Mutating a minibinder against a bacterial polyketide cyclase

The target is a bacterial polyketide cyclase, possibly just one domain of it: MWSRTYSKRVSGLQVNKVWMVWTDVNRWHTWQPDIEYAELNGEFKVGNTFKLKPKSGPQVSIRIIKVEPGRQFTDLTCFPGARMFGCHEFIAYDDELEIRTTMSIEGFLSFLWRKIVAESVAHGMEKQTEALIEKARSV

The starting design is a 74-residue minibinder: SNSSEAARERLKPQLAALMMSLDDENGDEPSEELVERILRIIRAMADEEDPETREVLRELERELEKALEELRQQ

Modelled complex:
């Protein structure tokens, strides 16, 4: 299994605002620079799926597989022969919030999808996190 | 015009689209047929690219050949 983690600690930001922004899938295109559109029908809950069309690449179907409100959610993208996980954590300290994103890929063909997709997504985690923080501060 | 790095970054979404179009649902383990089809795509694209991009595709080709051999031995 291959994985990469990006983490940033910030002050002056409430976790509930970060959670609201991150789980509002239908508005991801308004703050994530690499997304053309995202579409979730219904609630952000385990078992539901949403569509994601990156500006560069095909539309994918993403399944929500774990939700711990204000603490974590995990999504799953399936490729032929591989599974890619996005784990998004929010860790509260006394006067700071840590926003941690772990991208991982596993499966028989994970070496292939790592090179084609996962490394590019991982390279974008810092920009994604900065955009999330900026958006969350504005709400 | 096109640098090798820029060409490779444009190639990745094309490859993803092609390979995803080959498979409706495989779960965790691909069939030999799926791996063979992906391998044919990689080989064909490697013949059309500049030397640096071709080297990357040849590395993927070698890994796919190992994967196919492993599936055949199950």
């Amino acid at each position: 299994m291959w994985s990469r983690t990006y983490s940033k600690r910030v002050s002056g930001l409430q976790v509930n605002k970060v959670w609201m922004v991150w789980t509002d899938v239908n508005r991801w295109h308004t703050w994530q620079p690499d997304i053309e559109y995202a579409e979730l029908n219904g609630e952000f809950k385990v078992g539901n799926t949403f569509k994601l069309k990156p500006k560069s690449g095909p539309q994918v179907s993403i399944r929500i597989i774990k939700v711990e409100p204000g603490r974590q959610f995990t999504d799953l993208t399936c490729f032929p022969g591989a599974r890619m996980f996005g784990c998004h954590e929010f860790i509260a300290y006394d006067d700071e919030l840590e926003i941690r994103t772990t991208m991982s890929i596993e499966g028989f063909l994970s070496f292939l999808w790592r090179k084609i997709v996962a490394e590019s997504v991982a390279h974008g985690m810092e920009k994604q996190t900065e955009a999330l923080i900026e958006k969350a501060r504005s709400v | 015009s096109n640098s090798s790095e820029a060409a490779r970054e444009r190639l990745k979404p094309q490859l993803a689209a092609l390979m995803m179009s080959l498979d409706d649902e495989n779960g965790d383990e691909p069939s030999e047929e799926l791996v063979e089809r992906i391998l044919r795509i990689i080989r064909a694209m490697a013949d059309e690219e500049d030397p640096e991009t071709r080297e990357v595709l040849r590395e993927l080709e070698r890994e796919l050949e190992k994967a196919l051999e492993e599936l055949r031995q199950q």

The site is largely hydrophobic. The target's F111, L112, W113, K115 and I116 lie on a helix, with F108 and L109 in the loop just before it. Alongside are the stretch from C78 to R83 and a patch around P58 and V60.

In the starting design, the binder's first helix puts K12 and L15 against target I116, A16 and A17 against P58, M19 against L112, W113 and I116, and M20 against V60, F79 and W113. In the following loop, binder D28 forms a salt bridge with target R83, and P30 rests on G81, F108 and L109. The second helix brings L34 to target P80 and I38 to L112. The third brings L60 to target L112 and K115, E63 and L64 to F111, and A67, E70 and L71 to F108.

Structures and outcomes alike are computed, not measured, with each effect read from a comparison of predicted interfaces. Every mutation is in the binder and is judged against the parent, meaning the best design so far.

1. G27L is predicted to weaken binding. This loop glycine only grazes target F79 and G81, and leucine does no more than brush G81. Binder K12 gains a hydrogen bond to target S120, but M20 loses V60 and W113, and P30 loses G81. Glycine allows backbone angles that leucine disfavors, so the loop may need that freedom to sit well. The starting design remains the parent.

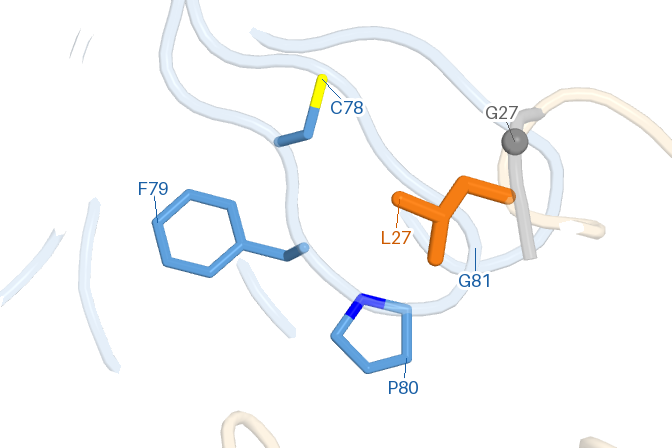
G27L with target C78, F79, P80 and G81; close-ups show the old side chain in gray, the new one in orange and target residues in blue. Each close-up shows one of several predicted models, with close polar atoms joined by dashes; some don't hold up in repeat predictions, and the text doesn't count them.

2. E59D leaves predicted binding about the same. Neither residue makes a lasting contact with the target from this spot on the third helix. Shortening the side chain while keeping its charge gives the interface little to respond to, and the parent stays.

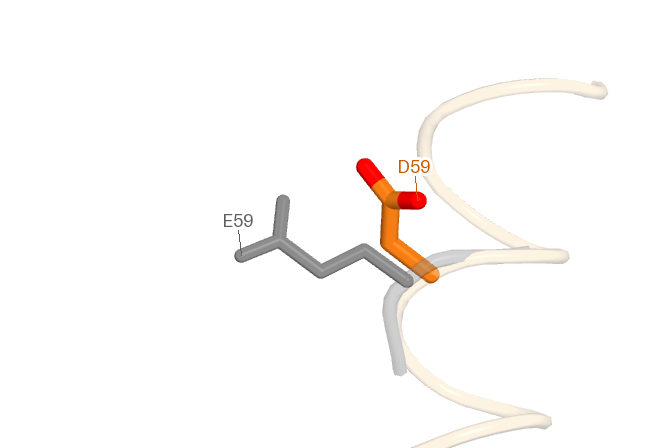
E59D, with no target residue near enough to draw.

3. With L64Y, binding is predicted to weaken. Leucine lies against target F111, whereas tyrosine finds no stable partner and the binder shifts. Binder K12 now packs against target K115 and hydrogen bonds to its backbone, and A16 reaches W113. However, M20 loses W113, P30 loses G81, and the D28 salt bridge to R83 breaks. The rigid, polar-tipped ring probably fits poorly where the leucine sits, and it is dropped.

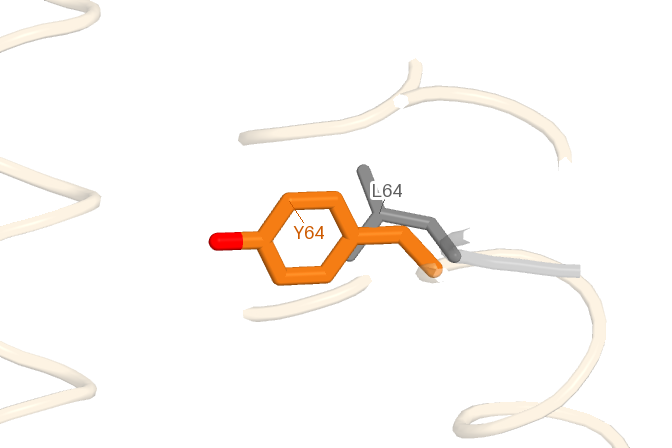
L64Y, with the old binder laid onto the new pose and no target residue close enough to show.

4. A16K has no clear effect on predicted binding. Lysine keeps the first helix's contact with target P58, presumably through its hydrocarbon stem. Binder R8 gains a salt bridge to target E119, E9 a hydrogen bond to S120, and L60 a contact with F111. Meanwhile K12 loses I116, A17 loses P58 and M20 loses W113. The gains and losses seem to cancel, so the parent keeps alanine.

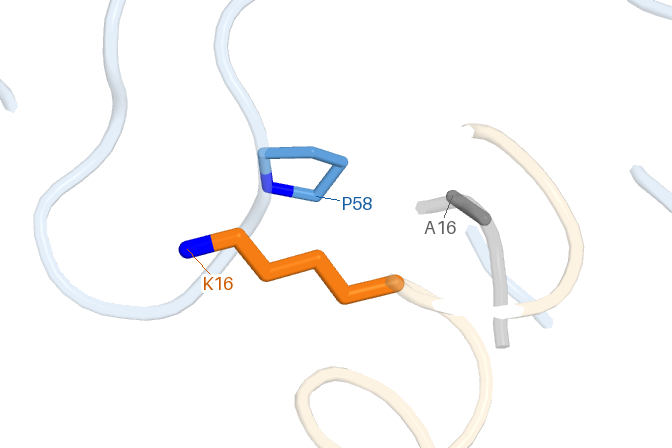
A16K beside target P58, with the old binder laid onto the new pose.

5. After D23E, predicted binding is essentially unchanged. The loop aspartate has no consistent target contact, and the longer glutamate just skims target P80. A backbone hydrogen bond also appears between binder D28 and target F108, but these additions bring no clear benefit and the mutation is not kept.

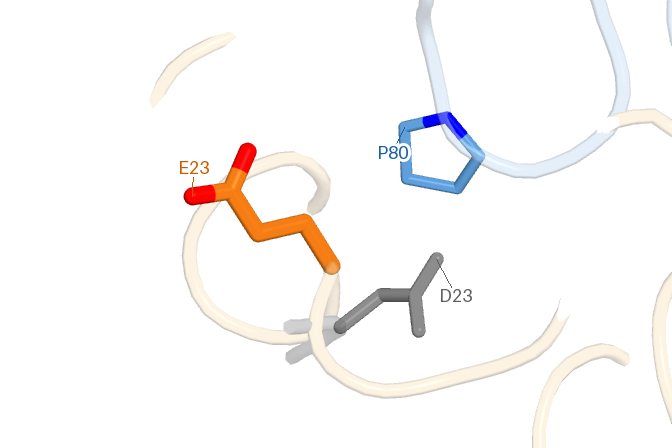
D23E next to target P80.

6. E70W is predicted to weaken binding. Both side chains lie against target F108 from the third helix, so the large indole finds no new partner. Across the interface, binder A17 loses target P58 and M20 loses V60, although K12 gains the hydrogen bond to S120. Accommodating the ring may unsettle the first helix's fit, and the parent stands.

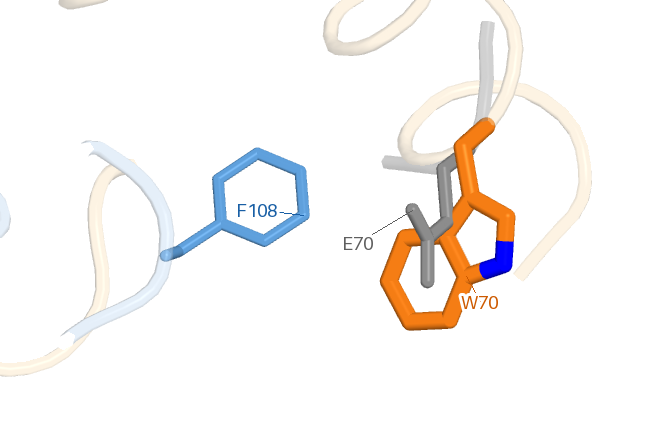
E70W against target F108.

7. L71F also weakens predicted binding. Phenylalanine keeps the leucine's contact with target F108. Binder K12 gains the bond to S120, N26 meets C78, and E63 forms a salt bridge with K115. But I38 and L60 both come off target L112, and L60 stops packing against K115. That buried packing is plausibly worth more than the additions, so leucine stays.

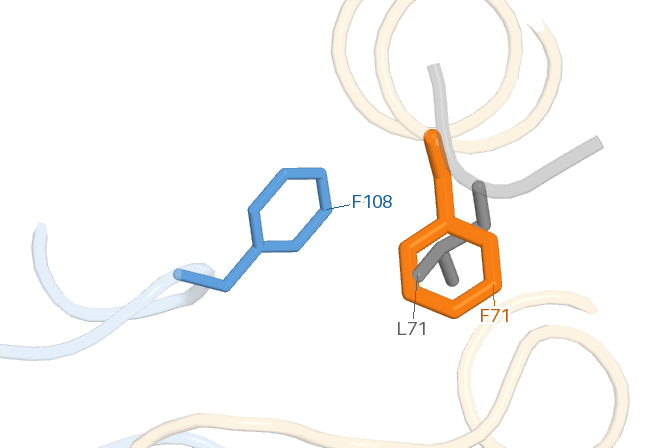
L71F against target F108.

8. M19I is predicted to strengthen binding. From the first helix, methionine reaches target L112, W113 and I116, while isoleucine touches only L112 and W113. Binder P30 also loses G81, so the contacts do not explain the gain. One possibility is that a compact, branched side chain fills this hydrophobic spot with less flexibility to give up on binding. The M19I design becomes the parent.

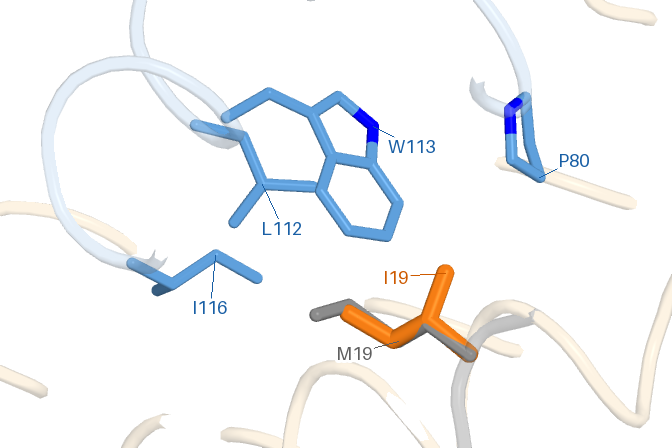
M19I among target P80, L112, W113 and I116.

9. For E63F, the prediction is much weaker binding. The third-helix glutamate lies against target F111, but phenylalanine holds no contact and the binder moves. Binder K12 hydrogen bonds to the backbone of target K115 and V56 meets F111, while I19 loses L112, P30 loses F108 and D28 loses its salt bridge to R83. An aromatic neighbor evidently does not guarantee a home for another ring, and the mutation is discarded.

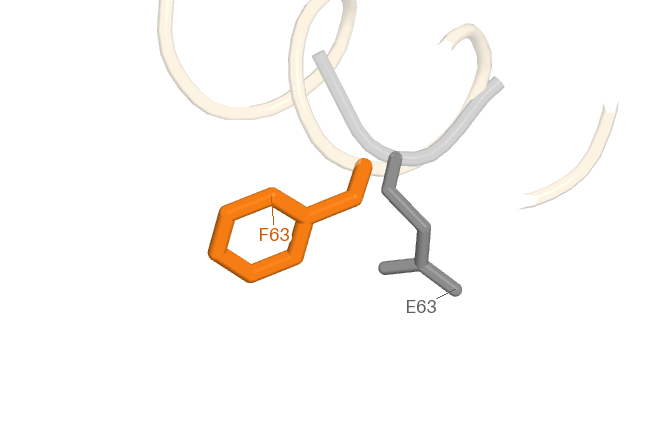
E63F, with the old binder laid onto the new pose and no target residue within drawing range.

10. E63D makes little difference to predicted binding. Aspartate keeps both the contact with target F111 and the negative charge. Set beside E63F, this suggests that acidity matters more here than exact length. The parent retains glutamate.

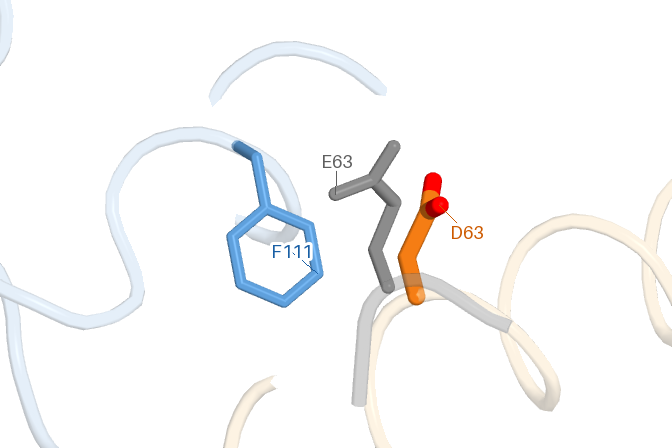
E63D beside target F111.

11. E63K is predicted to weaken binding sharply. The parent's glutamate rests on target F111, but the variant has no reliable placement, so its contacts cannot be read. Target K115 is close enough to pair with E63 in trial 7, and could favor an acid while repelling a lysine. That fits all the substitutions tried here, but remains an inference because the parent shows no such salt bridge. Glutamate stays.

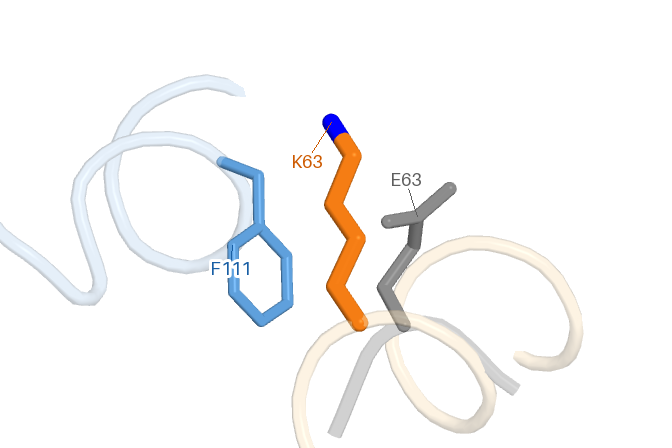
E63K near target F111, with the variant laid onto the earlier design's pose.

12. L64M leaves predicted binding roughly level. Leucine touches target F111, and methionine extends this to L109 and L112. A flexible aliphatic chain seems to fit where tyrosine does not, yet touching more residues brings no clear advantage. The parent is unchanged.

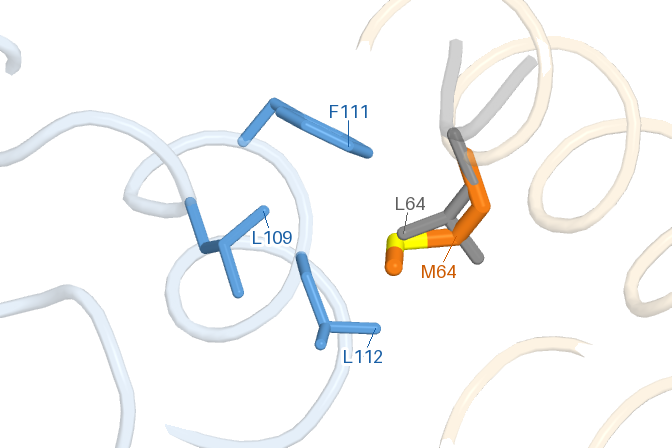
L64M with target L109, F111 and L112.

13. With I19V, predicted binding holds about steady. Valine keeps target W113 and trades L112 for P80. Like isoleucine, it is hydrophobic and branched close to the backbone, which supports the idea that this shape suits the position. Isoleucine is carried forward.

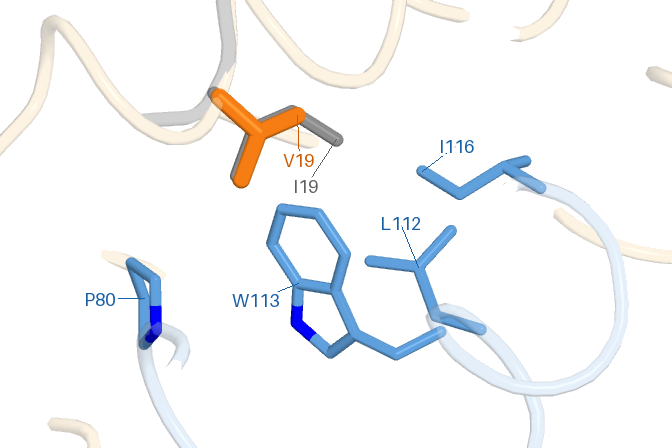
I19V among target P80, L112, W113 and I116.

14. I19P is predicted to weaken binding greatly. The position loses its hold on target L112 and W113, and the pose changes. Binder A17 comes off P58 and M20 off V60 and W113, while R8 packs against K115 and I116 and forms a salt bridge with E119. Proline lacks the backbone NH that a helix uses for hydrogen bonding, so it probably distorts this central segment as well as removing the branched side chain. It is not kept.

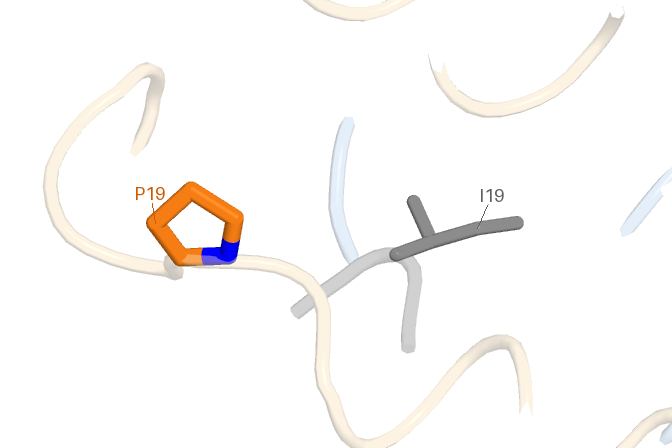
I19P, with the old binder laid onto the new pose and no target residue near enough to appear.

15. A67K produces no real change in predicted binding. In this parent, the third-helix alanine touches target F108 and F111. Lysine keeps both and adds L109, while binder I19 loses L112. Its stem can probably lie along the hydrophobic surface with the charged tip in solvent. A positive charge is thus tolerated a turn away from position 63, though the parent keeps alanine.

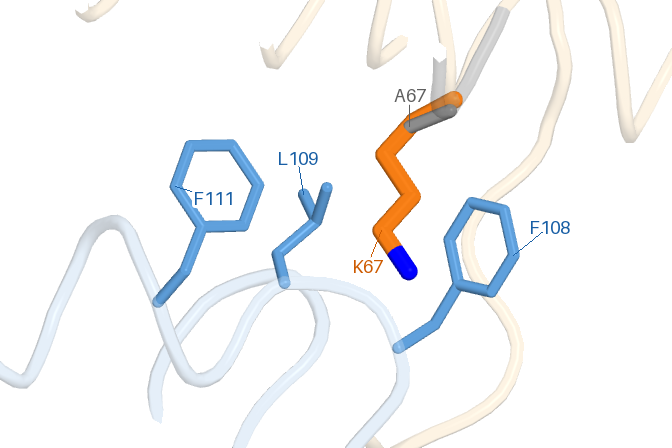
A67K with target F108, L109 and F111.

16. E70I is about neutral for predicted binding. The parent's glutamate only brushes target F108, whereas isoleucine packs against it, and binder P30 regains G81. Taken with E70W on the earlier parent, this suggests a rim position that accepts a moderate hydrophobic side chain without rewarding it. The mutation is set aside.

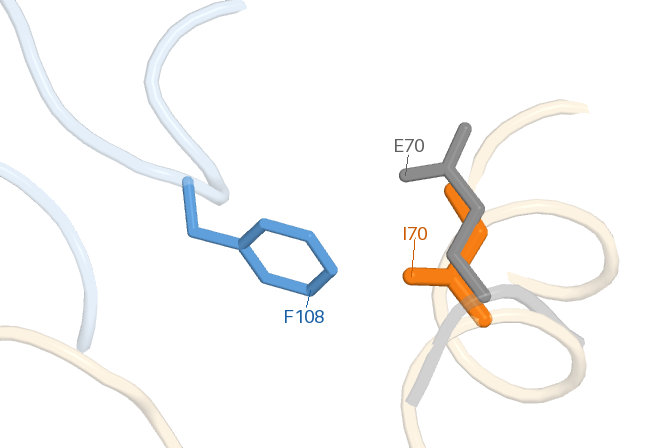
E70I against target F108.

17. L15P is predicted to weaken binding. Proline preserves the contact with target I116, but binder K12 loses its own, while V35 picks up L109 and L60 picks up F111. Strain in the first helix is again a likely cause, although the penalty is smaller than for I19P. Leucine remains.

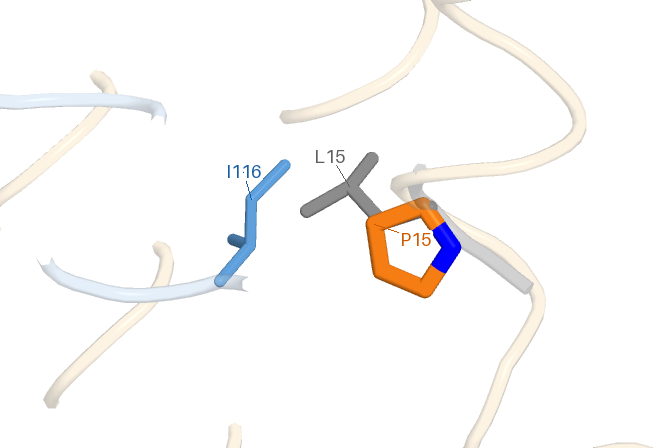
L15P beside target I116.

18. With E25N, binding is predicted to strengthen. The loop glutamate has no regular target contact, while asparagine packs against target P80. Binder G27 also gains a backbone-to-backbone hydrogen bond with target F79, and E29 settles on F108. A shorter, neutral side chain may let this acidic loop lie closer to the target, so part of the benefit could come through its neighbors. The M19I+E25N design becomes the parent.

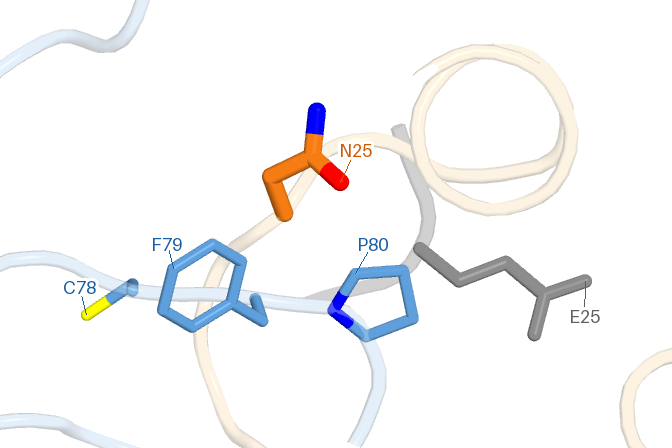
E25N with target C78, F79 and P80, the old binder laid onto the new pose.

19. K12S leaves predicted binding much as it is. Lysine lies against target I116, and the short serine gives up that contact, while binder P13 gains one with target G57. The lysine's contribution appears small or easily replaced. The parent is retained.

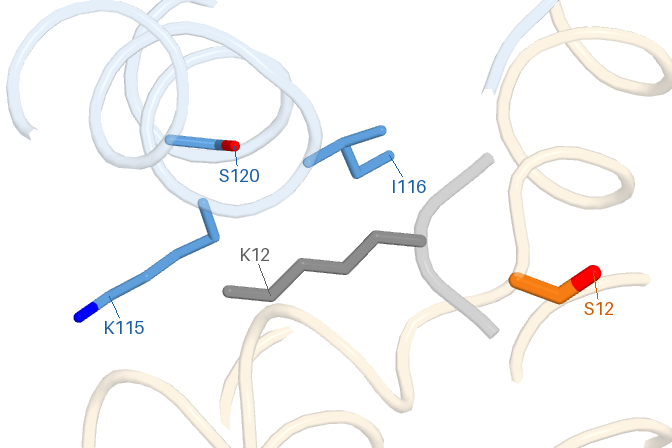
K12S near target K115, I116 and S120.

The best design overall is M19I+E25N, predicted to bind much more strongly than the starting design: SNSSEAARERLKPQLAALIMSLDDNNGDEPSEELVERILRIIRAMADEEDPETREVLRELERELEKALEELRQQ

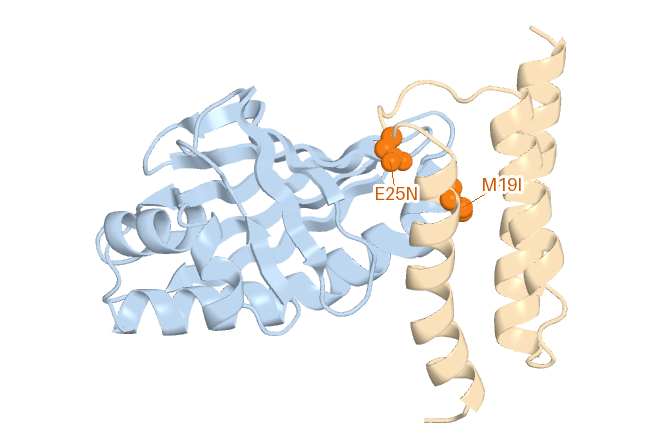
The whole final complex, with the target in pale blue, the binder in pale orange and the side chains that differ from the start as orange spheres.

Its interface is modelled with confidence. Binder I19 sits against target P80, L112 and W113, and both D23 and N25 rest on P80. The G27 backbone hydrogen bonds to target F79 and R83, while the original D28 salt bridge is no longer seen.

For this target, the predictions favor a well-fitted hydrophobic center on an intact first helix. Binder position 19 does best with a branched aliphatic residue, isoleucine or valine. M20 covers target V60, F79 and W113, L15 covers I116, and I38 and L60 cover L112, though of these only L15 is mutated directly. In the loop, the predictions favor asparagine over glutamate at 25 and glycine over leucine at 27, with the backbone close to target F79.

Along target F108 and F111, the favored binder residues are an acid at 63, leucine or methionine at 64, and leucine at 71. Positions 12, 16, 23, 59, 67 and 70 each accept a substitution without clear gain. The changes to avoid, by these predictions, are proline at 15 or 19, lysine at 63, and aromatic rings at 63, 64, 70 or 71.